Engineer: The target is the CdiI C-terminal domain-containing protein from a Dependentiae bacterium.

Target sequence: MNKIYIEVIREEIVVFEGVPCARGKITIGDFDERFGIALEYWTLEDYKRQWRDGLERINTHDKSCFVTYVQDPEKSPFLNWWNLYKVGNKIIIRNQILFAHLYSNKIGDKRFTPNNCYDFLDERIMPEPDEPMPAEWIIDLE

Starting nanobody, numbered sequentially along the chain: QVQLVESGGGLVQAGGSLRLSCAASGSSFRYSKIGWYRQAPGKQRELVAAITFNGDTYYADSVKGRFTLSRDNAKNTVYLQMNSLKPEDTAVYYCNVLSDDFYWGQGTQVTVSS

Analyst: All the structures and binding effects here come from computation rather than measurement.

Engineer: The first trial is T to N at position 52, in the binder's CDR2, where threonine rests on target I97 and F99. How would that change the interaction?

Analyst: It likely wouldn't change it. Asparagine, another small polar residue, keeps the same neighbours in the prediction. The starting design remains the template, our best so far.

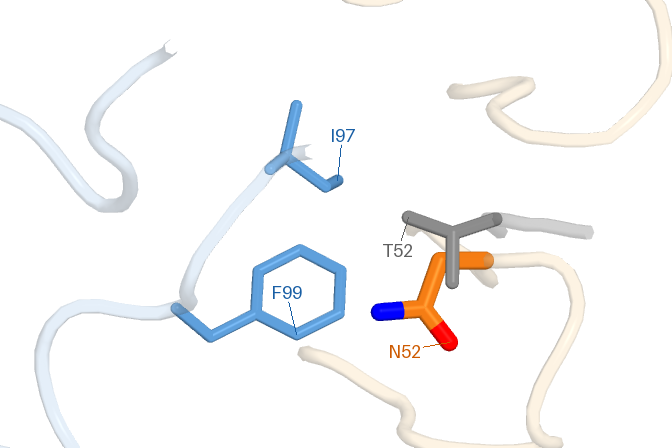
T to N at position 52 beside target I97 and F99, with the old side chain gray, the new one orange and target residues blue. The close-ups each come from a single predicted structure, whose polar contacts are dashed; the text counts only contacts that most of the models share.

Engineer: Can you tell me whether Y to L at position 31 improves or worsens binding? This CDR1 tyrosine has no stable contact with the target.

Analyst: It's predicted to improve it, and this becomes the template. Leucine makes no lasting contact either, so the contacts don't explain the gain.

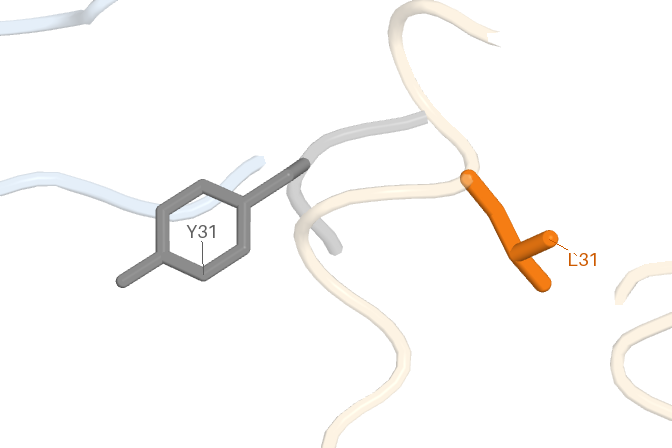
Y to L at position 31, with the old binder overlaid on the new pose and no target residue near enough to draw.

Engineer: CDR1's K33 hydrogen-bonds to target N95 and lies against I97. With K to N at position 33, would binding suffer?

Analyst: Yes, predicted binding would suffer, so lysine stays. Asparagine still meets I97 but loses the hydrogen bond, perhaps because it is too short to reach N95 in this pose.

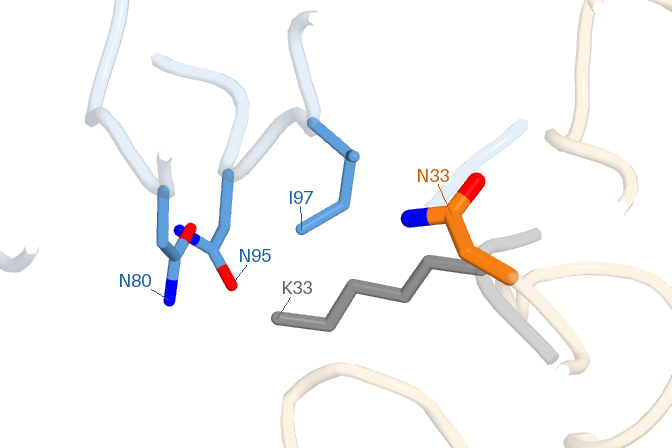
K to N at position 33, with target N80, N95 and I97.

Engineer: Take F to Y at position 53, Y to D at 58 and D to Y at 100. In CDR2, F53 touches target P127 and P134, and Y58 touches P77, F99 and H101. CDR3's D100 meets target F35, G36 and Y69, hydrogen-bonding to the G36 backbone. Comment on whether this favours binding.

Analyst: It strongly disfavours predicted binding, and the template stands. No reliable pose emerges, so there are no new contacts to read. Putting a charge against the largely nonpolar patch by Y58 could be costly, but the edits can't be separated.

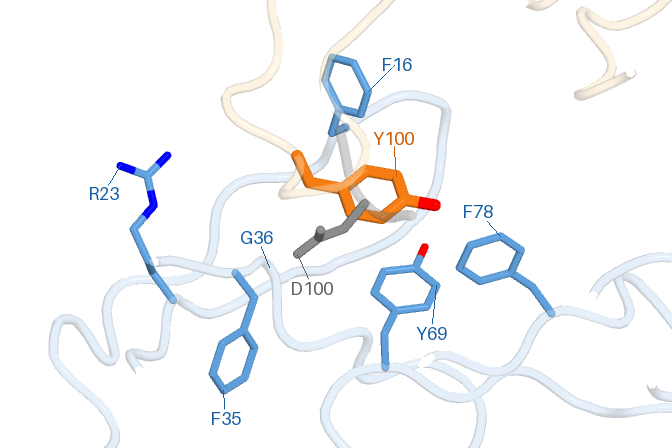
D to Y at position 100, with target F16, R23, F35, G36, Y69 and F78.

Engineer: Neither S32 in CDR1 nor D101 in CDR3 now holds a steady target contact. Is S to R at position 32 with D to F at 101 harmful or helpful?

Analyst: Helpful, the prediction suggests, and both enter the template. R32 forms a salt bridge with target E33, hydrogen-bonds to N95 and leans on W137. F101 settles against target F16, C21, G36 and Y69. The pose shifts: binder K33 also pairs with E33, and S99 bonds backbone to backbone with target G36, though binder R45 loses its salt bridge to E17. Matching a charge and covering a hydrophobic patch could both contribute.

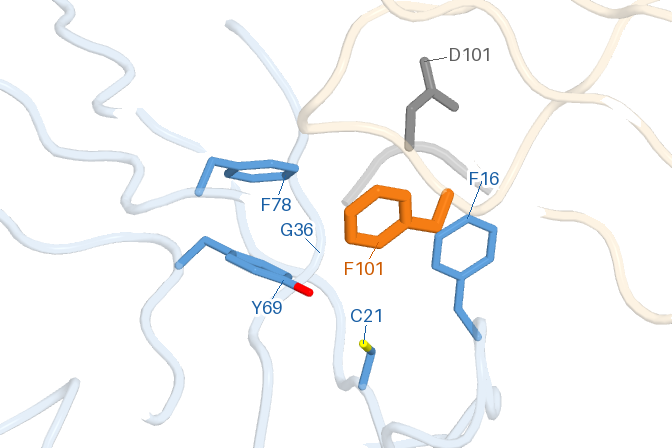
D to F at position 101, with the old binder overlaid on the new pose, near target F16, C21, G36, Y69 and F78.

Engineer: How would F to S at position 53 with F to M at 101 change the interaction? F53 lies along target P132, M133 and P134, and F101 covers that patch around F16.

Analyst: It would weaken it greatly in the model, so neither is kept. Serine only grazes P134. Methionine retains F16, C21 and G36 but loses Y69, and binder S99 gives up its backbone bond. Losing the rings probably leaves these surfaces less well covered, though either edit could dominate.

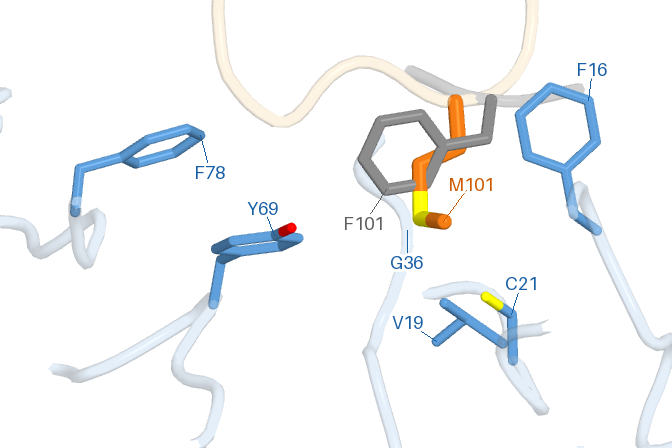
F to M at position 101, with target F16, V19, C21, G36, Y69 and F78.

Engineer: Now K to N at position 33 with F to Y at 53. K33 engages target E33, N95 and I97, while F53 lies along P132 to P134. Does this improve or worsen binding?

Analyst: It improves predicted binding, giving a new template. N33 gives up the salt bridge but keeps a hydrogen bond to N95 and contact with I97. Y53 hydrogen-bonds to the backbone of target N95 and A135, which phenylalanine's side chain cannot do. Asparagine alone was unfavourable on an earlier template, so its effect may depend on neighbours such as R32 and Y53.

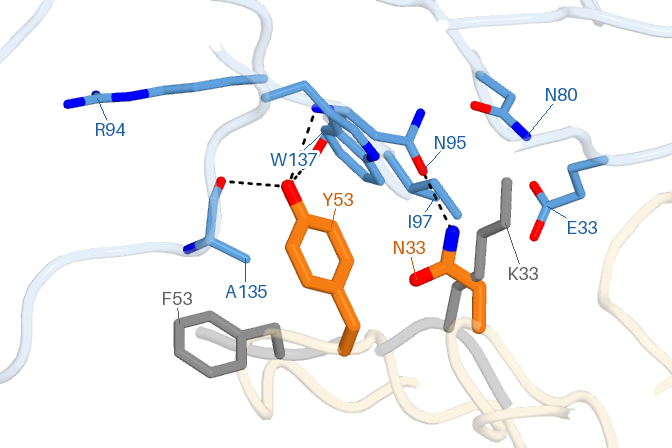
K to N at position 33 and F to Y at 53, with target E33, N80, R94, N95, I97, A135 and W137.

Engineer: With N to R at position 33 and Y to Q at 58, would binding suffer? N33 bonds to target N95 and touches I97, and Y58 rests on F99.

Analyst: Yes, it's predicted to suffer badly, and the template is unchanged. The model can't place the binder with confidence. Arginine may crowd the site, or glutamine may be a poor substitute for a ring against F99.

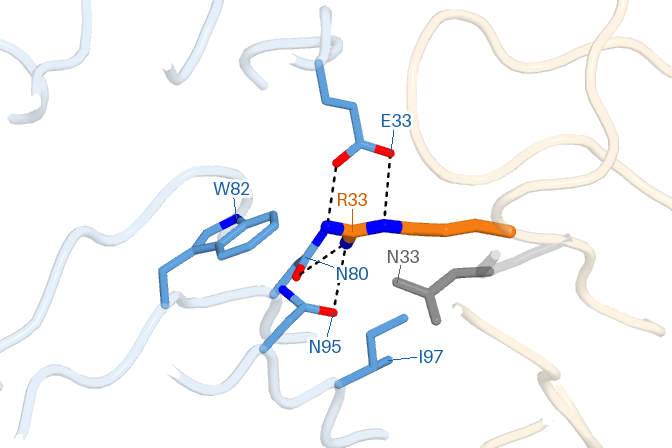
N to R at position 33, with target E33, N80, W82, N95 and I97.

Engineer: Comment on Y to I at position 58 with F to Y at 101. Y58 contacts target F99, and F101 contacts F16, C21 and Y69.

Analyst: It heavily disfavours modelled binding, so both are dropped. Yet I58 touches target P77 and F99, and Y101 keeps the old partners and adds G36. Some contacts vanish elsewhere, including binder A50 with F99, but that hardly explains so large a fall. Every trial replacing Y58 so far has fared badly, though always alongside other edits.

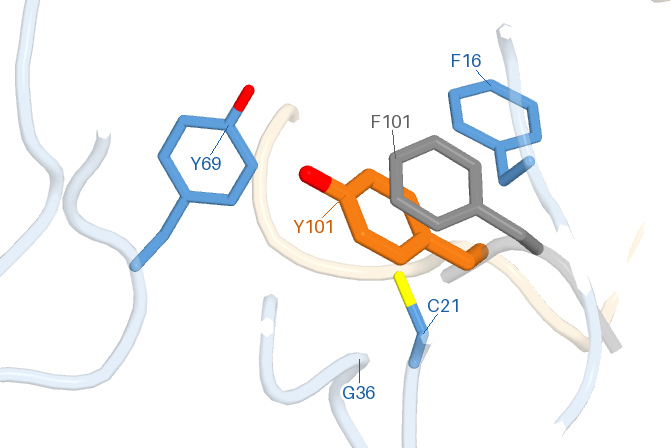
F to Y at position 101, with target F16, C21, G36 and Y69.

Engineer: Next are R to G at position 30, T to N at 52 and F to D at 102. CDR1's R30 has no regular partner, T52 touches target I97 and F99, and CDR3's F102 lies against V14, C21, A22 and R23. Harmful or helpful?

Analyst: Helpful, by the prediction, and all three join the template. D102 forms a salt bridge with target R23, N52 hydrogen-bonds to the I97 backbone while still touching F99, and G30 brushes M133 to A135. The pose shifts, and binder L31 now meets target P132 and forms backbone hydrogen bonds with M133 and A135. Glycine's flexibility may let CDR1 settle there, but no edit can claim the credit alone.

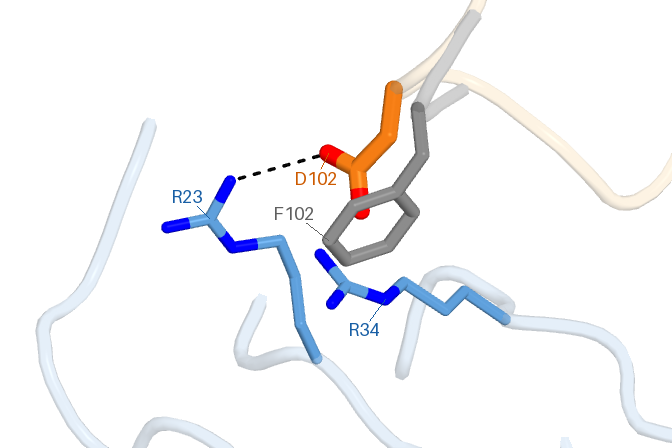
F to D at position 102, with the old binder overlaid on the new pose, near target R23 and R34.

Engineer: How would R to D at position 32, L to I at 98 and F to P at 101 change things? R32 pairs with target E33 and touches A135 and W137. CDR3's L98 touches I97, and F101 meets F16, C21, R23 and G36.

Analyst: They would weaken the predicted interaction, so the template holds. D32 bonds to the target's A135 backbone but loses the salt bridge, and binder L31 loses its backbone bonds. P101 keeps only F16 and G36, while I98 adds F78 and a backbone bond to N80. Reversing the charge near E33 and shrinking residue 101 are plausible causes.

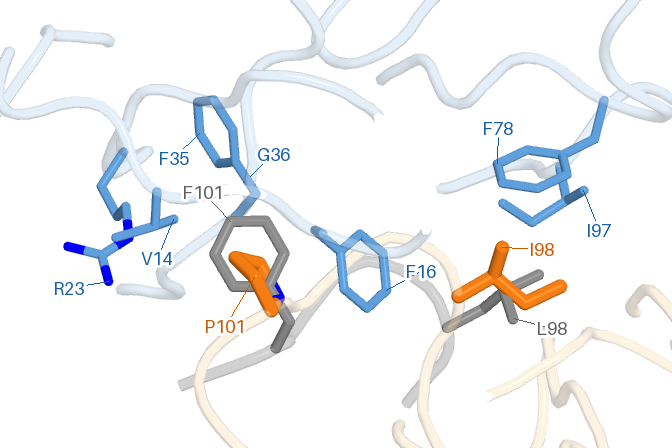
F to P at position 101 and L to I at 98, with target V14, F16, R23, F35, G36, F78 and I97.

Engineer: Can you tell me whether F to V at position 29, T to V at 57 and S to V at 99 improve or worsen binding? CDR1's F29 touches target A135 and W137, CDR2's T57 skims F99 and H101, and S99 bonds to the G36 backbone.

Analyst: Neither; the prediction looks neutral, and we keep the template. V29 retains the same partners and V57 stays peripheral. V99 preserves the backbone bond, which needs no particular side chain, and adds target Y69, F78 and N80 without a net gain.

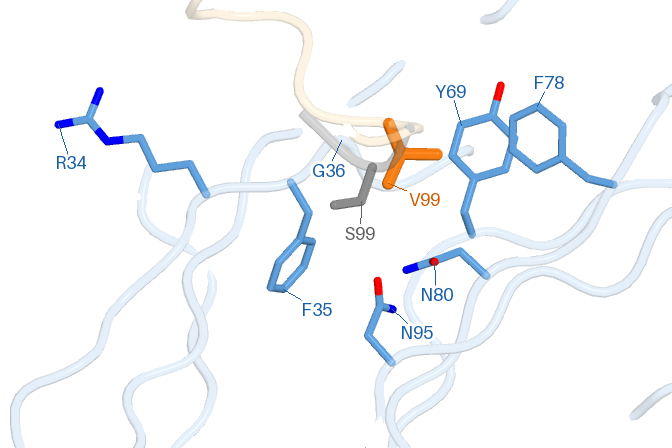
S to V at position 99, with target R34, F35, G36, Y69, F78, N80 and N95.

Engineer: Suppose I to D at position 51, T to V at 57 and L to V at 98. CDR2's I51 and T57 only graze the target around F99, and L98 contacts I97. Would binding suffer?

Analyst: Yes, it's expected to, and none is kept. D51 and V57 remain marginal, and V98 touches target F78 and I97. The binder's framework loses contacts: Y37 with target F16, and L47 with E17 and P77. Position 51 usually faces a nanobody's core, so a charge there might unsettle the fold, but that is an inference.

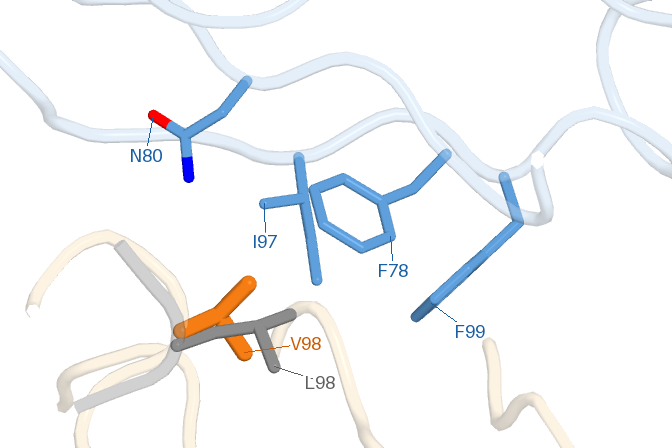
L to V at position 98, with target F78, N80, I97 and F99.

Engineer: Comment on S to G at position 99, F to D at 101 and D to F at 102. S99 bonds to target G36, F101 covers the F16 patch, and D102 pairs with R23.

Analyst: Together they neither favour nor disfavour predicted binding, so the template stays. G99 keeps the backbone bond. D101 touches only target F16, while F102 trades the salt bridge for contact with R23, R34 and F35. The new ring may offset the lost one, which suggests F101 isn't indispensable.

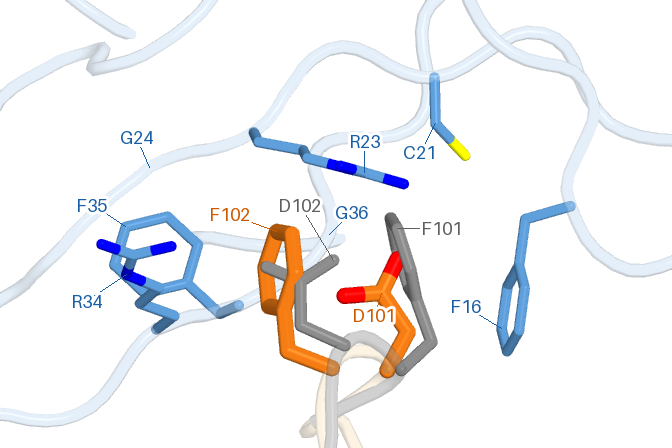
F to D at position 101 and D to F at 102, with target F16, C21, R23, G24, R34, F35 and G36.

Engineer: Is I to Y at position 51 with L to I at 98 harmful or helpful? I51 just brushes target F99, and L98 rests on I97.

Analyst: Neither, apparently, in the model, and the template is retained. Y51 hardly meets the target, while I98 reaches F78, I97 and F99. Both remain largely hydrophobic, which may be enough. That also makes I98 a less likely cause of the earlier loss with D32 and P101.

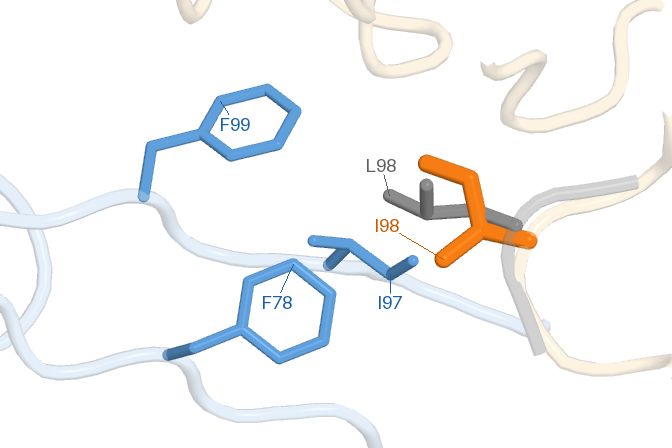
L to I at position 98, with target F78, I97 and F99.

Engineer: How would N to G at position 33, A to Q at 50 and Y to W at 53 change the interaction? N33 bonds to the target's N95 backbone and touches I97, CDR2's A50 touches F99, and Y53 lies against R94, N95, Q96 and P134.

Analyst: They would weaken it sharply in the prediction, and are set aside. G33 loses steady contact, and Q50 puts a larger, polar group against target F78 and F99. W53 keeps P134 and hydrogen-bonds to Q96, but binder N54 loses its own bond to Q96. Any of these could contribute.

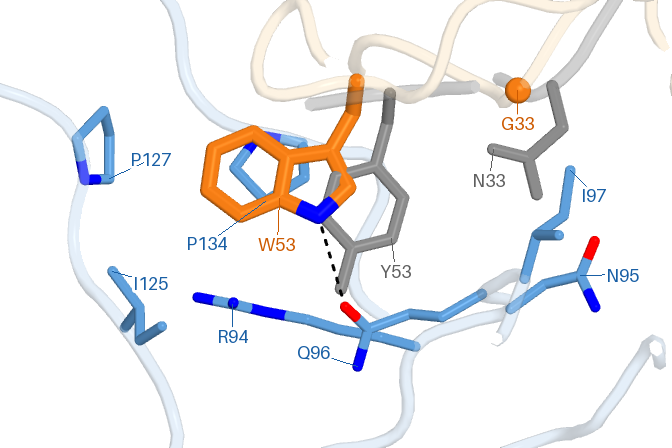
Y to W at position 53 and N to G at 33, with target R94, N95, Q96, I97, I125, P127 and P134.

Engineer: Which design is best overall, then?

Analyst: The current template, carrying G30, L31, R32, N33, N52, Y53, F101 and D102. It is predicted to bind far better than the start, with a confidently modelled interface.

Its sequence: QVQLVESGGGLVQAGGSLRLSCAASGSSFGLRNIGWYRQAPGKQRELVAAINYNGDTYYADSVKGRFTLSRDNAKNTVYLQMNSLKPEDTAVYYCNVLSDFDYWGQGTQVTVSS

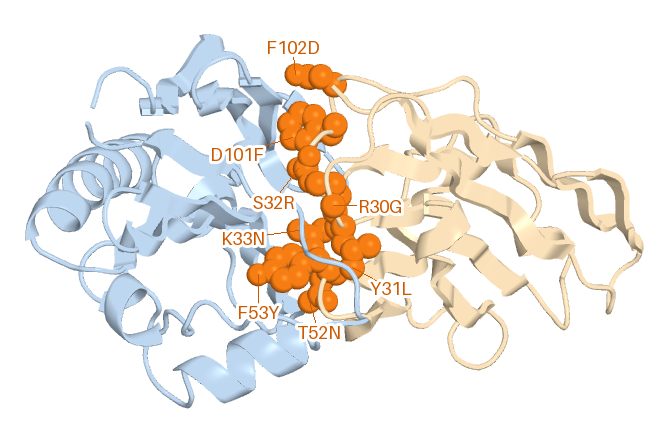
The whole final complex, with the target pale blue, the binder pale orange and side chains that differ from the start as orange spheres.

Engineer: What does this target want from a binder?

Analyst: The predictions favour nonpolar cover for target P77, F78, I97 and F99, supplied by binder L47, A50, Y58 and an aliphatic residue at 98. They favour asparagines at 33 and 52 and tyrosine at 53 along the target strand from R94 to F99, and arginine at 32 opposite target E33. Backbone bonds join binder L31 to target M133 and A135, and binder 99 to G36. CDR3 seems to suit a phenylalanine at 101 over target F16 with an aspartate at 102 facing R23, though the reverse order with G99 does about as well.

They suggest avoiding replacement of Y58, loss of the ring at 53, glycine or arginine at 33, a bulky polar residue at 50, and acids at 32 or 51. Those cautions all come from combined edits, so each is tentative.